The starting design is an antibody Fv modeled against a nitrogenase molybdenum-iron protein alpha/beta subunit from Streptosporangium, of which the sequence below may represent a single domain. All structures here are computed, so read every effect on binding as a prediction rather than a measurement.

Target sequence: MTDIADEIADWLYPTIEREMNGAQVLAKDGDLLRNLGEKTLGPGGGERFIDHISGSSQVKLNIIQRYLATRETVVAFRERIASGEPLSTEDTLAFTRATIRDETLSEVLSYLAAGYYLRPGFREEWRPTPP

Starting design: VH: QVQLVQSGAEVKKPGASVKVSCKASGYRVKFYNINWVRQATGQGLEWMGWMSLRNGNTGYAQKFQGRVTMTRNTSISTAYMELSSLRSEDTAVYYCARSSPVNPDFGDSRMDVWGQGTTVTVSS VL: QSVLTQPPSVSAAPGQKVTISCSGSSSKVENLYIYWYQQLPGTAPKLLIYSNNKRASGIPDRFSGSKSGTSATLGITGLQTGDEADYYCGTLFLGDEYYWVFGGGTKLTVL

This is the structural model for those sequences.
Amino acid sequence: MTDIADEIADWLYPTIEREMNGAQVLAKDGDLLRNLGEKTLGPGGGERFIDHISGSSQVKLNIIQRYLATRETVVAFRERIASGEPLSTEDTLAFTRATIRDETLSEVLSYLAAGYYLRPGFREEWRPTPP
Amino acid sequence: QVQLVQSGAEVKKPGASVKVSCKASGYRVKFYNINWVRQATGQGLEWMGWMSLRNGNTGYAQKFQGRVTMTRNTSISTAYMELSSLRSEDTAVYYCARSSPVNPDFGDSRMDVWGQGTTVTVSS
Amino acid sequence: QSVLTQPPSVSAAPGQKVTISCSGSSSKVENLYIYWYQQLPGTAPKLLIYSNNKRASGIPDRFSGSKSGTSATLGITGLQTGDEADYYCGTLFLGDEYYWVFGGGTKLTVL
């Protein structure tokens, strides 16, 4: 049984990587992104524009990595419980905090994925619930 | 459970090559890198390089550039490190360790899961 | 030329507190994350502390990390004989090249 957040991570991570790599190729092949950045941001703007694209993509990848680390923590606690291990008070609190963080990051992944709705392979069930 | 399992000990002669394997299981391997770190007896940790299991990109420590090759077999989630032109000072325990991809600005990166180590002995 | 310098050894009695230092030789270390690893005899290194001061999963709170400028410190309280190990700091350099650097290691003896 596949969790929606895991499906999103599997699709979104390489999708963002391709976006980041594609921006670098365009920057080298005709200065298109640089020229647009200069028109938008003035002198030196082309380089800042390229840096912004790369930095923005990297932030999104970091968010996915934080989700992955959190999910591993939750899974580790669930495995301890399934083995019959009683959790201390401290571990019970840590498990609760990790579970809340996992739910939050799963919602964040849905919002991130929605920004890529035009990319091949996007699935409509990934959209976040409207506010 | 997250696990890295390495191939068994190797004994090699000077001038030979060695290829150590590191099989990853229990996690989403395509989101992480595999690092190789070695340790000679009584010595500290020495980083050799990294490789992505997703795309095969590598980065080698300058000291090993030209002698080390890192490869992968994605169908069995296995990374390989091959060290050529072996010398006696290459006698060491070789570890693989996973880490998240690097991020210059915002991500943490950590070698949080290590293989059990593979002893490579180079003697004549 | 060590980028990260650690004392070769430290010792303390069971139940005591010990600190292990890790000093960066370059101002670049000021903006880098410090990681701490424990290596028990005959075993692989184990991550204790990441991103200067965060404990890895399953590490008890008697292990702590801190960083100020180019200097980092691993603190261990309530020492146990099972804490006798080698301890390494490490950092990741970024830029044109990605690479890890480790300190020389510190042997902790619990007397």
């Amino acid at each position: 049984m596949t969790d929606i957040a895991d499906e999103i991570a599997d699709w979104l991570y390489p999708t963002i990587e391709r976006e980041m790599n594609g921006a670098q190729v365009l920057a080298k092949d005709g200065d298109l992104l640089r020229n647009l950045g200069e028109k938008t941001l003035g002198p030196g703007g082309g380089e800042r524009f390229i840096d912004h694209i790369s930095g923005s993509s990297q932030v999104k990848l970091n968010i996915i990595q934080r989700y992955l680390a959190t999910r591993e923590t939750v899974v580790a606690f669930r495995e301890r419980i399934a083995s019959g291990e009683p959790l201390s008070t401290e571990d019970t609190l840590a498990f609760t905090r990790a579970t809340i963080r996992d739910e939050t990051l799963s919602e964040v992944l849905s919002y991130l994925a929605a920004g890529y709705y035009l990319r091949p392979g996007f699935r409509e069930e990934w959209r976040p619930t409207p506010p | 459970q997250v696990q890295l399992v390495q191939s068994g000990a190797e004994v090699k002669k000077p001038g030979a090559s060695v290829k150590v394997s590191c099989k990853a299981s229990g996690y989403r391997v395509k989101f992480y890198n595999i690092n190789w770190v070695r340790q000679a007896t009584g010595q500290g940790l020495e980083w050799m390089g990294w490789m992505s299991l997703r795309n095969g990109n590598t980065g080698y420590a300058q000291k090993f550039q030209g002698r080390v090759t890192m490869t992968r077999n994605t169908s069995i989630s296995t990374a390989y490190m091959e060290l050529s032109s072996l010398r006696s000072e290459d006698t060491a325990v070789y570890y693989c360790a996973r880490s998240s991809p690097v991020n210059p600005d915002f991500g943490d990166s950590r070698m949080d899961v290590w293989g059990q180590g593979t002893t490579v002995t180079v003697s004549s | 030329q060590s980028v990260l310098t650690q004392p070769p050894s430290v010792s303390a009695a069971p139940g005591q507190k010990v600190t292990i230092s890790c000093s960066g030789s370059s101002s670049k270390v000021e903006n880098l994350y410090i990681y701490w690893y424990q290596q028990l005899p005959g075993t692989a290194p184990k991550l204790l502390i990441y991103s200067n001061n965060k404990r890895a999963s399953g590490i008890p709170d008697r292990f702590s990390g801190s960083k100020s400028g180019t200097s980092a410190t691993l603190g261990i309280t309530g020492l146990q004989t099972g804490d006798e190990a080698d301890y390494y700091c490490g950092t990741l350099f970024l830029g044109d090249e990605y690479y890890w650097v480790f300190g020389g290691g510190t042997k902790l003896t619990v007397l």

Residues are numbered sequentially along each chain, not by an antibody scheme. The Fv sits against a helical surface of the target, which it meets with its heavy-chain loops. In CDR-H1, heavy-chain Arg28 forms salt bridges with target Asp6 and Asp10, and heavy-chain Lys30 also pairs with that Asp10. Heavy-chain Phe31 rests against target Ala9, Tyr13 and Leu68, while heavy-chain Tyr32 hydrogen-bonds to target Glu72. From CDR-H2, heavy-chain Arg54 reaches target Glu17. In CDR-H3, heavy-chain Arg98 pairs with target Glu72, and heavy-chain Pro101, Asn103 and Phe106 lie along the stretch of target bearing Val59, Asn62 and Gln65. This design is the current lead until a mutant outranks it.

The first mutant carries heavy-chain R28F, and the predicted effect is negative. The arginine pairs with target Asp6 and Asp10 and hydrogen-bonds to the backbone of that Asp6. With phenylalanine, the model gives no reliable placement. The likely cause is that an uncharged ring can replace neither the salt bridges nor the hydrogen bond.

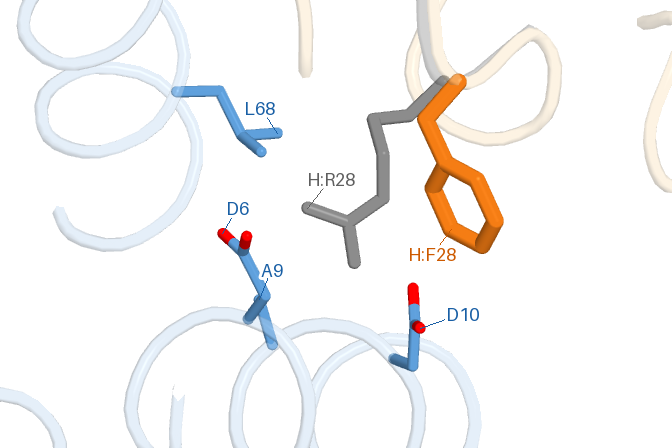
Heavy-chain R28F laid onto the earlier design's pose near target Asp6, Asp10 and Leu68, with the old side chain in gray, the new one in orange and target residues in blue. Dashes in these pictures mark polar contacts in a single prediction; the text counts only contacts that most of the models share.

Heavy-chain F31L is predicted to be damaging. The phenylalanine nestles against target Ala9, Tyr13 and Leu68, and its backbone hydrogen-bonds to target Gln65. The mutant cannot be positioned with confidence. Leucine is still hydrophobic, but it presumably lacks the broad, flat face needed to span this patch.

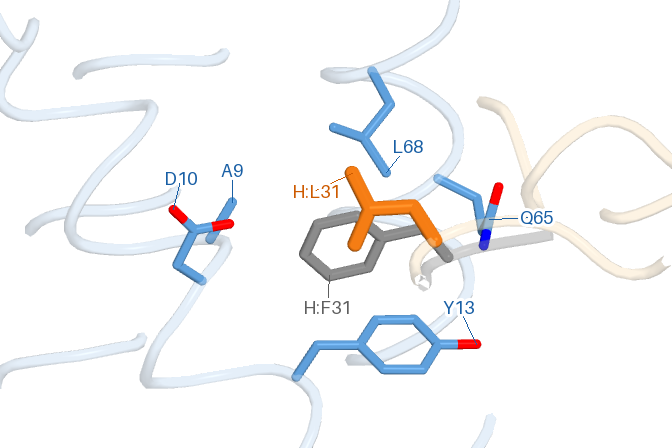
Heavy-chain F31L overlaid on the earlier design's pose, with target Ala9, Tyr13, Gln65 and Leu68.

In CDR-H3, heavy-chain V102Y is predicted to be tolerated, ranking about level with the current lead. The valine only grazes target Gln58, and the tyrosine finds no lasting partner, so the added bulk seems to go unused. A backbone hydrogen bond appears between heavy-chain Gln1 and target Glu79 without evident benefit, and the valine stays.

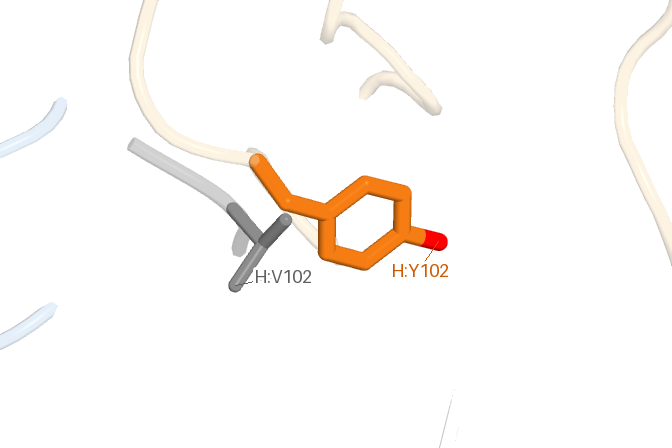
Heavy-chain V102Y, with no target residue near enough to be drawn.

For heavy-chain Y32E, the predicted effect is negative. The tyrosine hydrogen-bonds to target Glu72, whereas the mutant's placement is uncertain. Glutamate would bring a negative charge toward that acidic side chain, which makes repulsion a plausible explanation, along with loss of the ring.

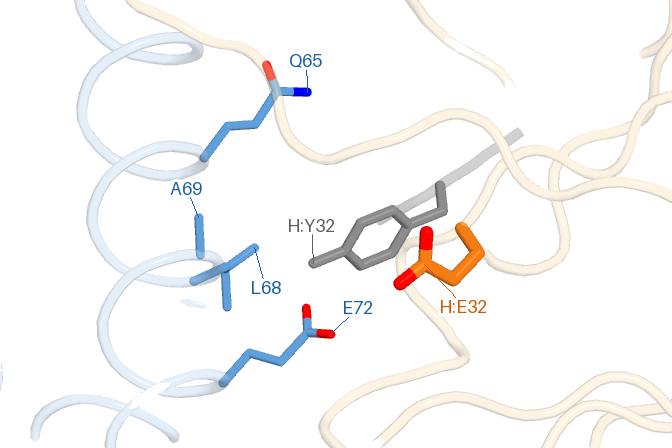
Heavy-chain Y32E beside target Gln65, Leu68, Ala69 and Glu72.

The heavy-chain mutation F106K is predicted to be damaging. Phenylalanine at this CDR-H3 position leans on target Val59 and Asn62, and the lysine mutant yields no dependable model of the complex. A charged amine is costly to remove from water and may be a poor neighbor for the target's nonpolar valine.

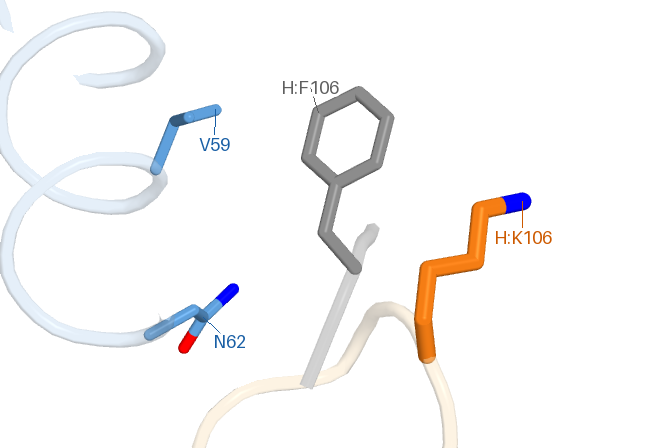
Heavy-chain F106K superimposed on the earlier design's pose, next to target Val59 and Asn62.

Back in CDR-H1, heavy-chain F31N has a negative predicted effect. It removes the ring that covers target Ala9, Tyr13 and Leu68, and no convincing arrangement emerges in its place. Since both polar asparagine and nonpolar leucine fall short, the site appears to depend on the size and shape of the ring.

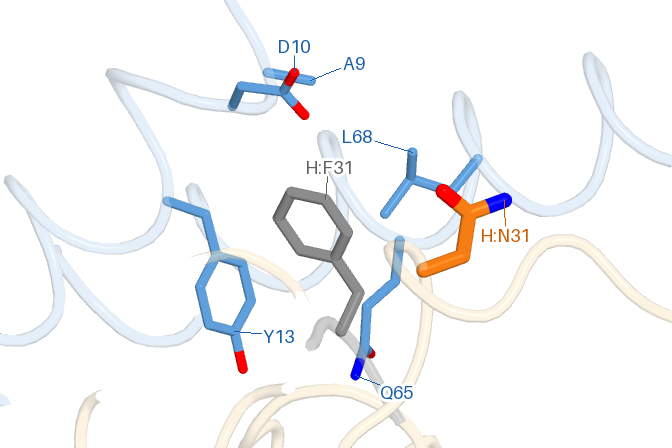
Heavy-chain F31N among target Ala9, Tyr13, Gln65 and Leu68.

Heavy-chain S100F, in CDR-H3, is predicted to be advantageous. The serine scarcely reaches target Gln65, while the phenylalanine lies against both that residue and target Leu68. The ring probably fills underused space and buries more of a leucine that heavy-chain Phe31 already touches. This mutant becomes the current lead.

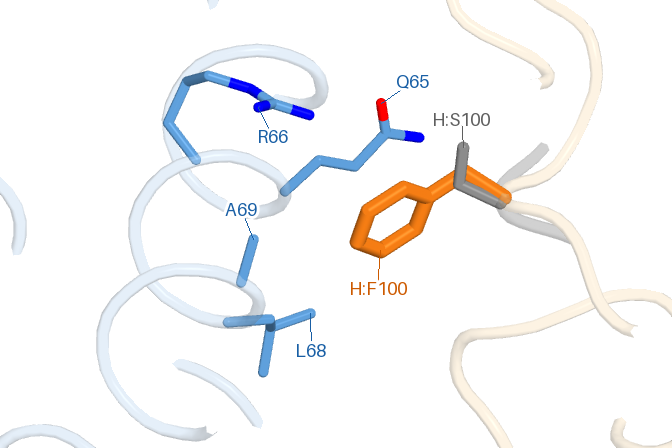
Heavy-chain S100F facing target Gln65, Arg66, Leu68 and Ala69.

At the same position, heavy-chain F100L is predicted to be severely damaging. The ring's contacts with target Gln65 and Leu68 give way to a complex that cannot be modeled with confidence. Hydrophobicity alone is apparently insufficient here, although the contacts do not explain why the drop is so large.

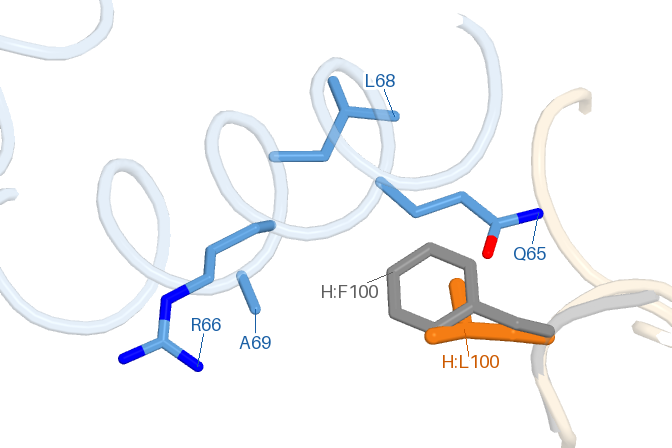
Heavy-chain F100L with target Gln65, Arg66, Leu68 and Ala69.

Heavy-chain D105R reverses a charge in CDR-H3, and the predicted effect is positive. The aspartate merely brushes target Gln58 and Asn62. The longer arginine forms a salt bridge with target Asp51 and hydrogen-bonds to its backbone, lies along target Gly55 and Gln58, and hydrogen-bonds to that glutamine too. Reach and complementary charge seem to outweigh the loss of a hydrogen bond between heavy-chain Asn103 and target Asn62. The mutation joins S100F in the current lead.

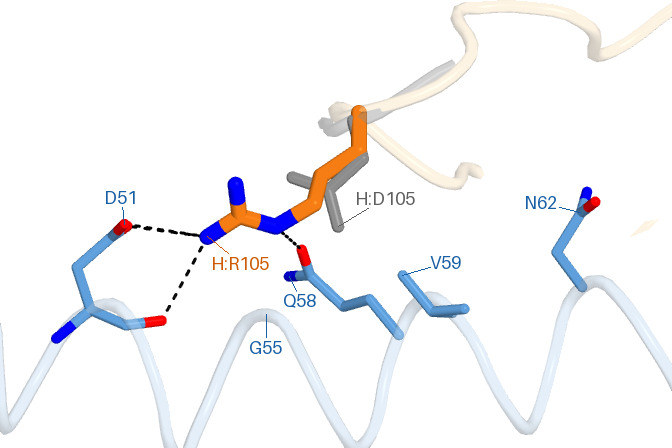
Heavy-chain D105R alongside target Asp51, Gly55, Gln58 and Asn62.

With heavy-chain F100G, the predicted effect is strongly negative. Glycine gives up the packing against target Gln65 and Leu68 and keeps no stable contact of its own. Heavy-chain Phe31 and Pro101 pick up contacts with target Gln65, but these do not compensate. Besides leaving a gap, glycine may make the loop more flexible.

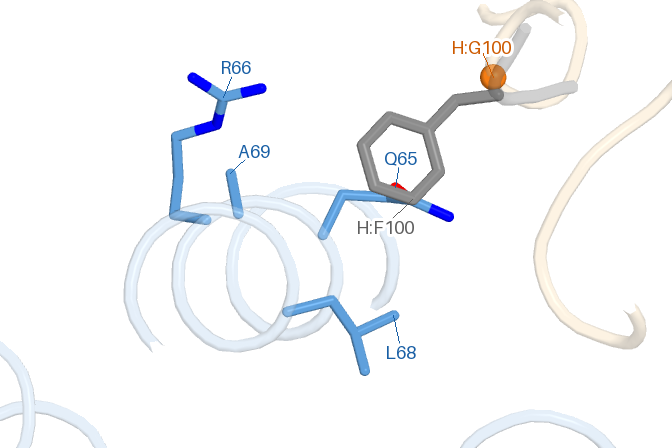
Heavy-chain F100G near target Gln65, Arg66, Leu68 and Ala69.

The heavy-chain N103F mutant is predicted to be advantageous. In the current lead, this CDR-H3 asparagine touches target Gln58 and hydrogen-bonds to its backbone. Phenylalanine stays against the glutamine and extends to target Met20 and Leu61, so the gain plausibly comes from covering nonpolar surface. Elsewhere, heavy-chain Val2 settles against target Glu72, and heavy-chain Tyr32 loses its hydrogen bond to that residue. N103F is carried forward with S100F and D105R.

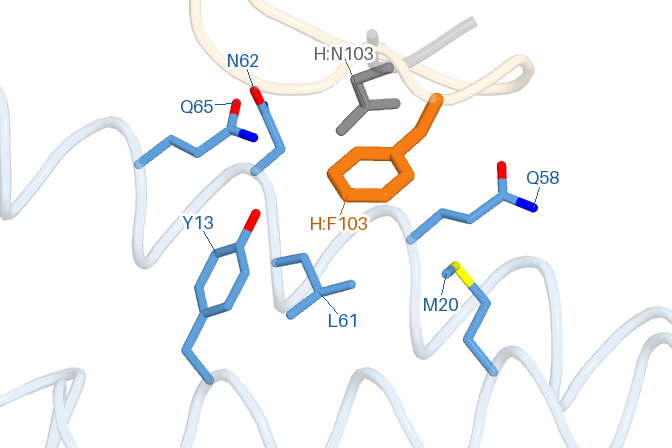
Heavy-chain N103F amid target Tyr13, Met20, Gln58, Leu61 and Asn62.

Heavy-chain F103L is predicted to be tolerated. Where the ring meets target Met20, Gln58 and Leu61, leucine meets target Leu61, Asn62 and Gln65. Heavy-chain Phe31, Arg105 and Phe106 also add contacts with target Ala9, Asp51 and Gln58, respectively. This site seems to accept either hydrophobic shape, and with no clear gain, the current lead keeps phenylalanine.

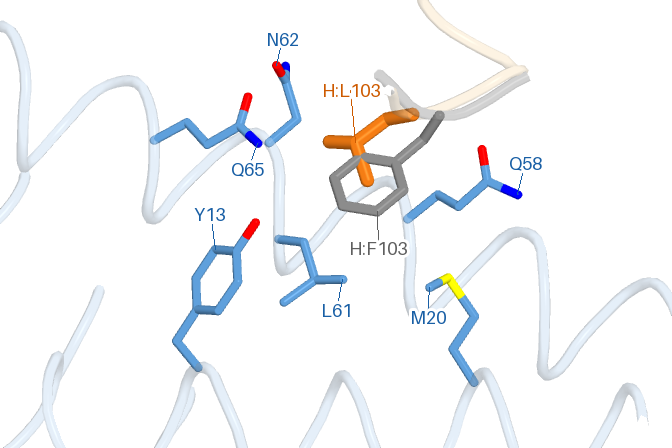
Heavy-chain F103L with target Met20, Gln58, Leu61, Asn62 and Gln65.

The predicted effect of heavy-chain R105Y is negative. Arginine pairs with target Asp51, rests on target Gly55 and makes a backbone hydrogen bond to target Gln58. Tyrosine only skims the glycine and glutamine, and the salt bridge is gone. Together with the earlier aspartate, this suggests that the position rewards a long, positively charged side chain more than bulk.

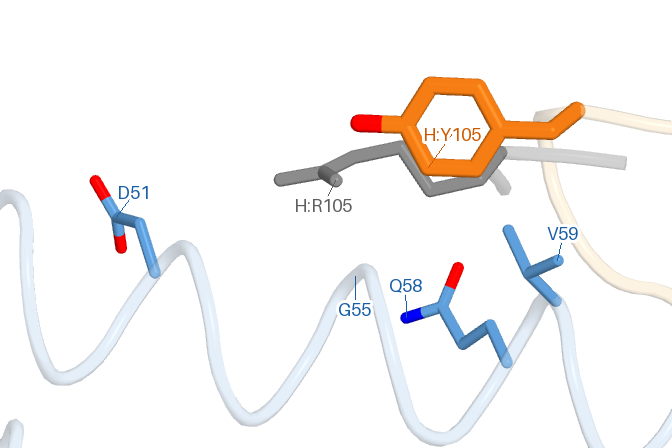
Heavy-chain R105Y beside target Asp51, Gly55, Gln58 and Val59.

Heavy-chain F100S, which restores the starting residue, is predicted to be damaging. In the current lead the ring covers target Gln65, Leu68 and Ala69, whereas serine makes only glancing contact with the glutamine. Neighboring contacts shift as well: heavy-chain Phe103 leaves target Met20 for Asn62, and heavy-chain Pro101 loses its backbone hydrogen bond to target Gln65. Hydrogen bonds regained by heavy-chain Phe31 and Tyr32 do not make up the difference.

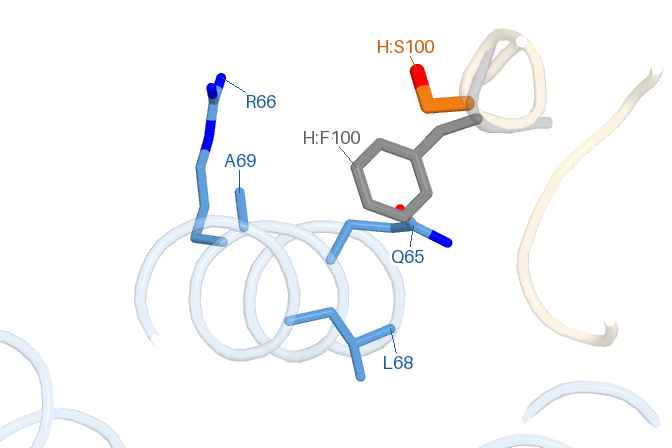
Heavy-chain F100S opposite target Gln65, Arg66, Leu68 and Ala69.

For heavy-chain F106N, the predicted effect is roughly neutral. The ring's contact with target Val59 is exchanged for packing and a hydrogen bond with target Asn62, and heavy-chain Tyr32 again bonds to target Glu72. A neutral amide can apparently stand in for the ring, although lysine could not in the starting design. The current lead is unchanged.

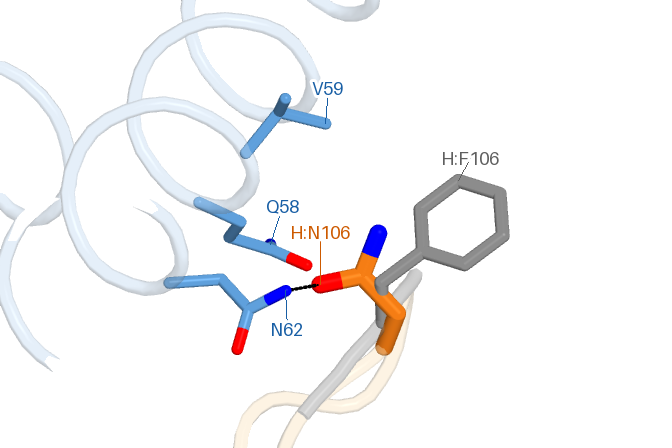
Heavy-chain F106N next to target Gln58, Val59 and Asn62.

The mutant bearing heavy-chain F100T has a negative predicted effect. Threonine hardly engages target Gln65 and leaves target Leu68 and Ala69 without the ring, though CDR-H1 recovers some contacts. As with serine, heavy-chain Pro101 loses its hydrogen bond to target Gln65 and heavy-chain Phe103 loses target Met20. That repeated pattern suggests heavy-chain Phe100 also helps seat the surrounding loop.

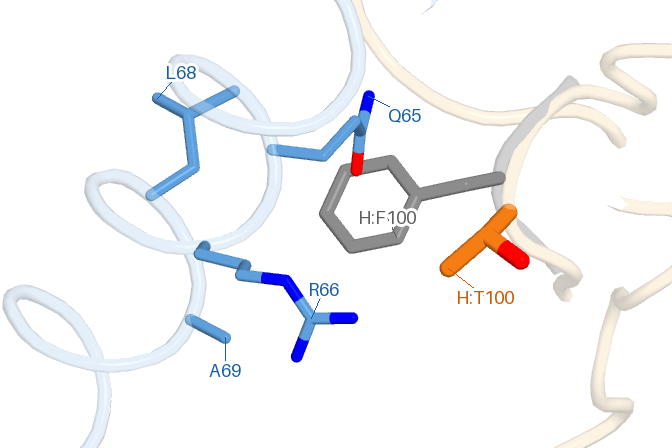
Heavy-chain F100T shown with target Gln65, Arg66, Leu68 and Ala69.

In CDR-H1, heavy-chain R28H is predicted to be damaging. The salt bridges to target Asp6 and Asp10 disappear, and histidine rests against target Leu68 instead. Heavy-chain Tyr32 regains its bond to target Glu72, while light-chain Asp61 comes close to the similarly charged target Glu90. Histidine is shorter than arginine and mostly uncharged at neutral pH, so, like phenylalanine, it probably cannot satisfy the acidic pair.

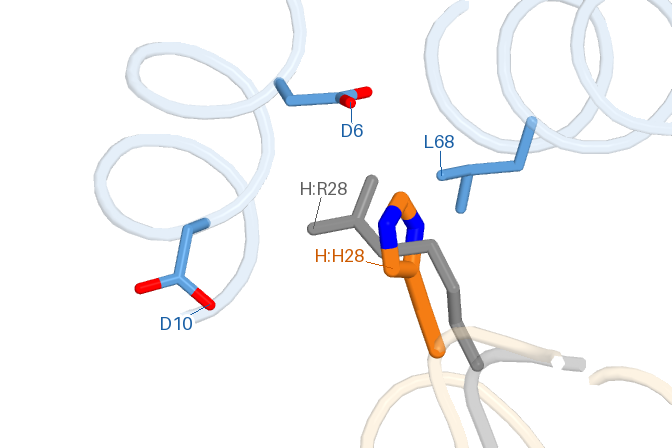
Heavy-chain R28H near target Asp6, Asp10 and Leu68.

The best design overall combines heavy-chain S100F, N103F and D105R. It is predicted to bind far better than the starting design, and its interface is modeled with moderate confidence.

Final design: VH: QVQLVQSGAEVKKPGASVKVSCKASGYRVKFYNINWVRQATGQGLEWMGWMSLRNGNTGYAQKFQGRVTMTRNTSISTAYMELSSLRSEDTAVYYCARSFPVFPRFGDSRMDVWGQGTTVTVSS VL: QSVLTQPPSVSAAPGQKVTISCSGSSSKVENLYIYWYQQLPGTAPKLLIYSNNKRASGIPDRFSGSKSGTSATLGITGLQTGDEADYYCGTLFLGDEYYWVFGGGTKLTVL

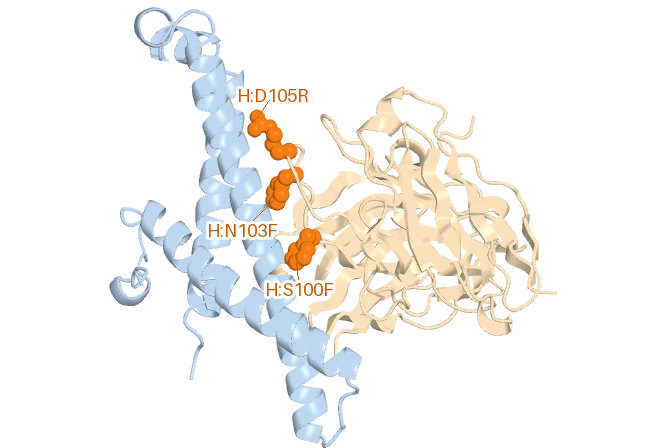
The whole final complex, with the target in pale blue, the binder in pale orange and the side chains changed by heavy-chain S100F, N103F and D105R as orange spheres.

Against this target, the predictions favor a hydrophobic center flanked by positive charges, supplied by the heavy chain. Heavy-chain positions 31 and 100 do best with phenylalanine, the former against target Tyr13 and Leu68 and the latter against target Gln65, Leu68 and Ala69. Heavy-chain position 103 also favors a hydrophobic side chain, near target Leu61, but leucine serves about as well as phenylalanine. Arginine is preferred at heavy-chain position 28, facing target Asp6 and Asp10, and at heavy-chain position 105, facing target Asp51. Heavy-chain Lys30, Arg54, Arg98 and Asp108 add modeled salt bridges to target Asp10, Glu17, Glu72 and Arg66, respectively, though no mutant tests their importance.

There is some freedom at heavy-chain position 102, which accepts tyrosine, and at heavy-chain position 106, which accepts asparagine. Within the heavy chain, the predictions argue against leucine or small residues in place of the rings at 31 and 100, uncharged rings in place of the arginines at 28 and 105, glutamate at 32 near target Glu72, and lysine at 106 beside target Val59.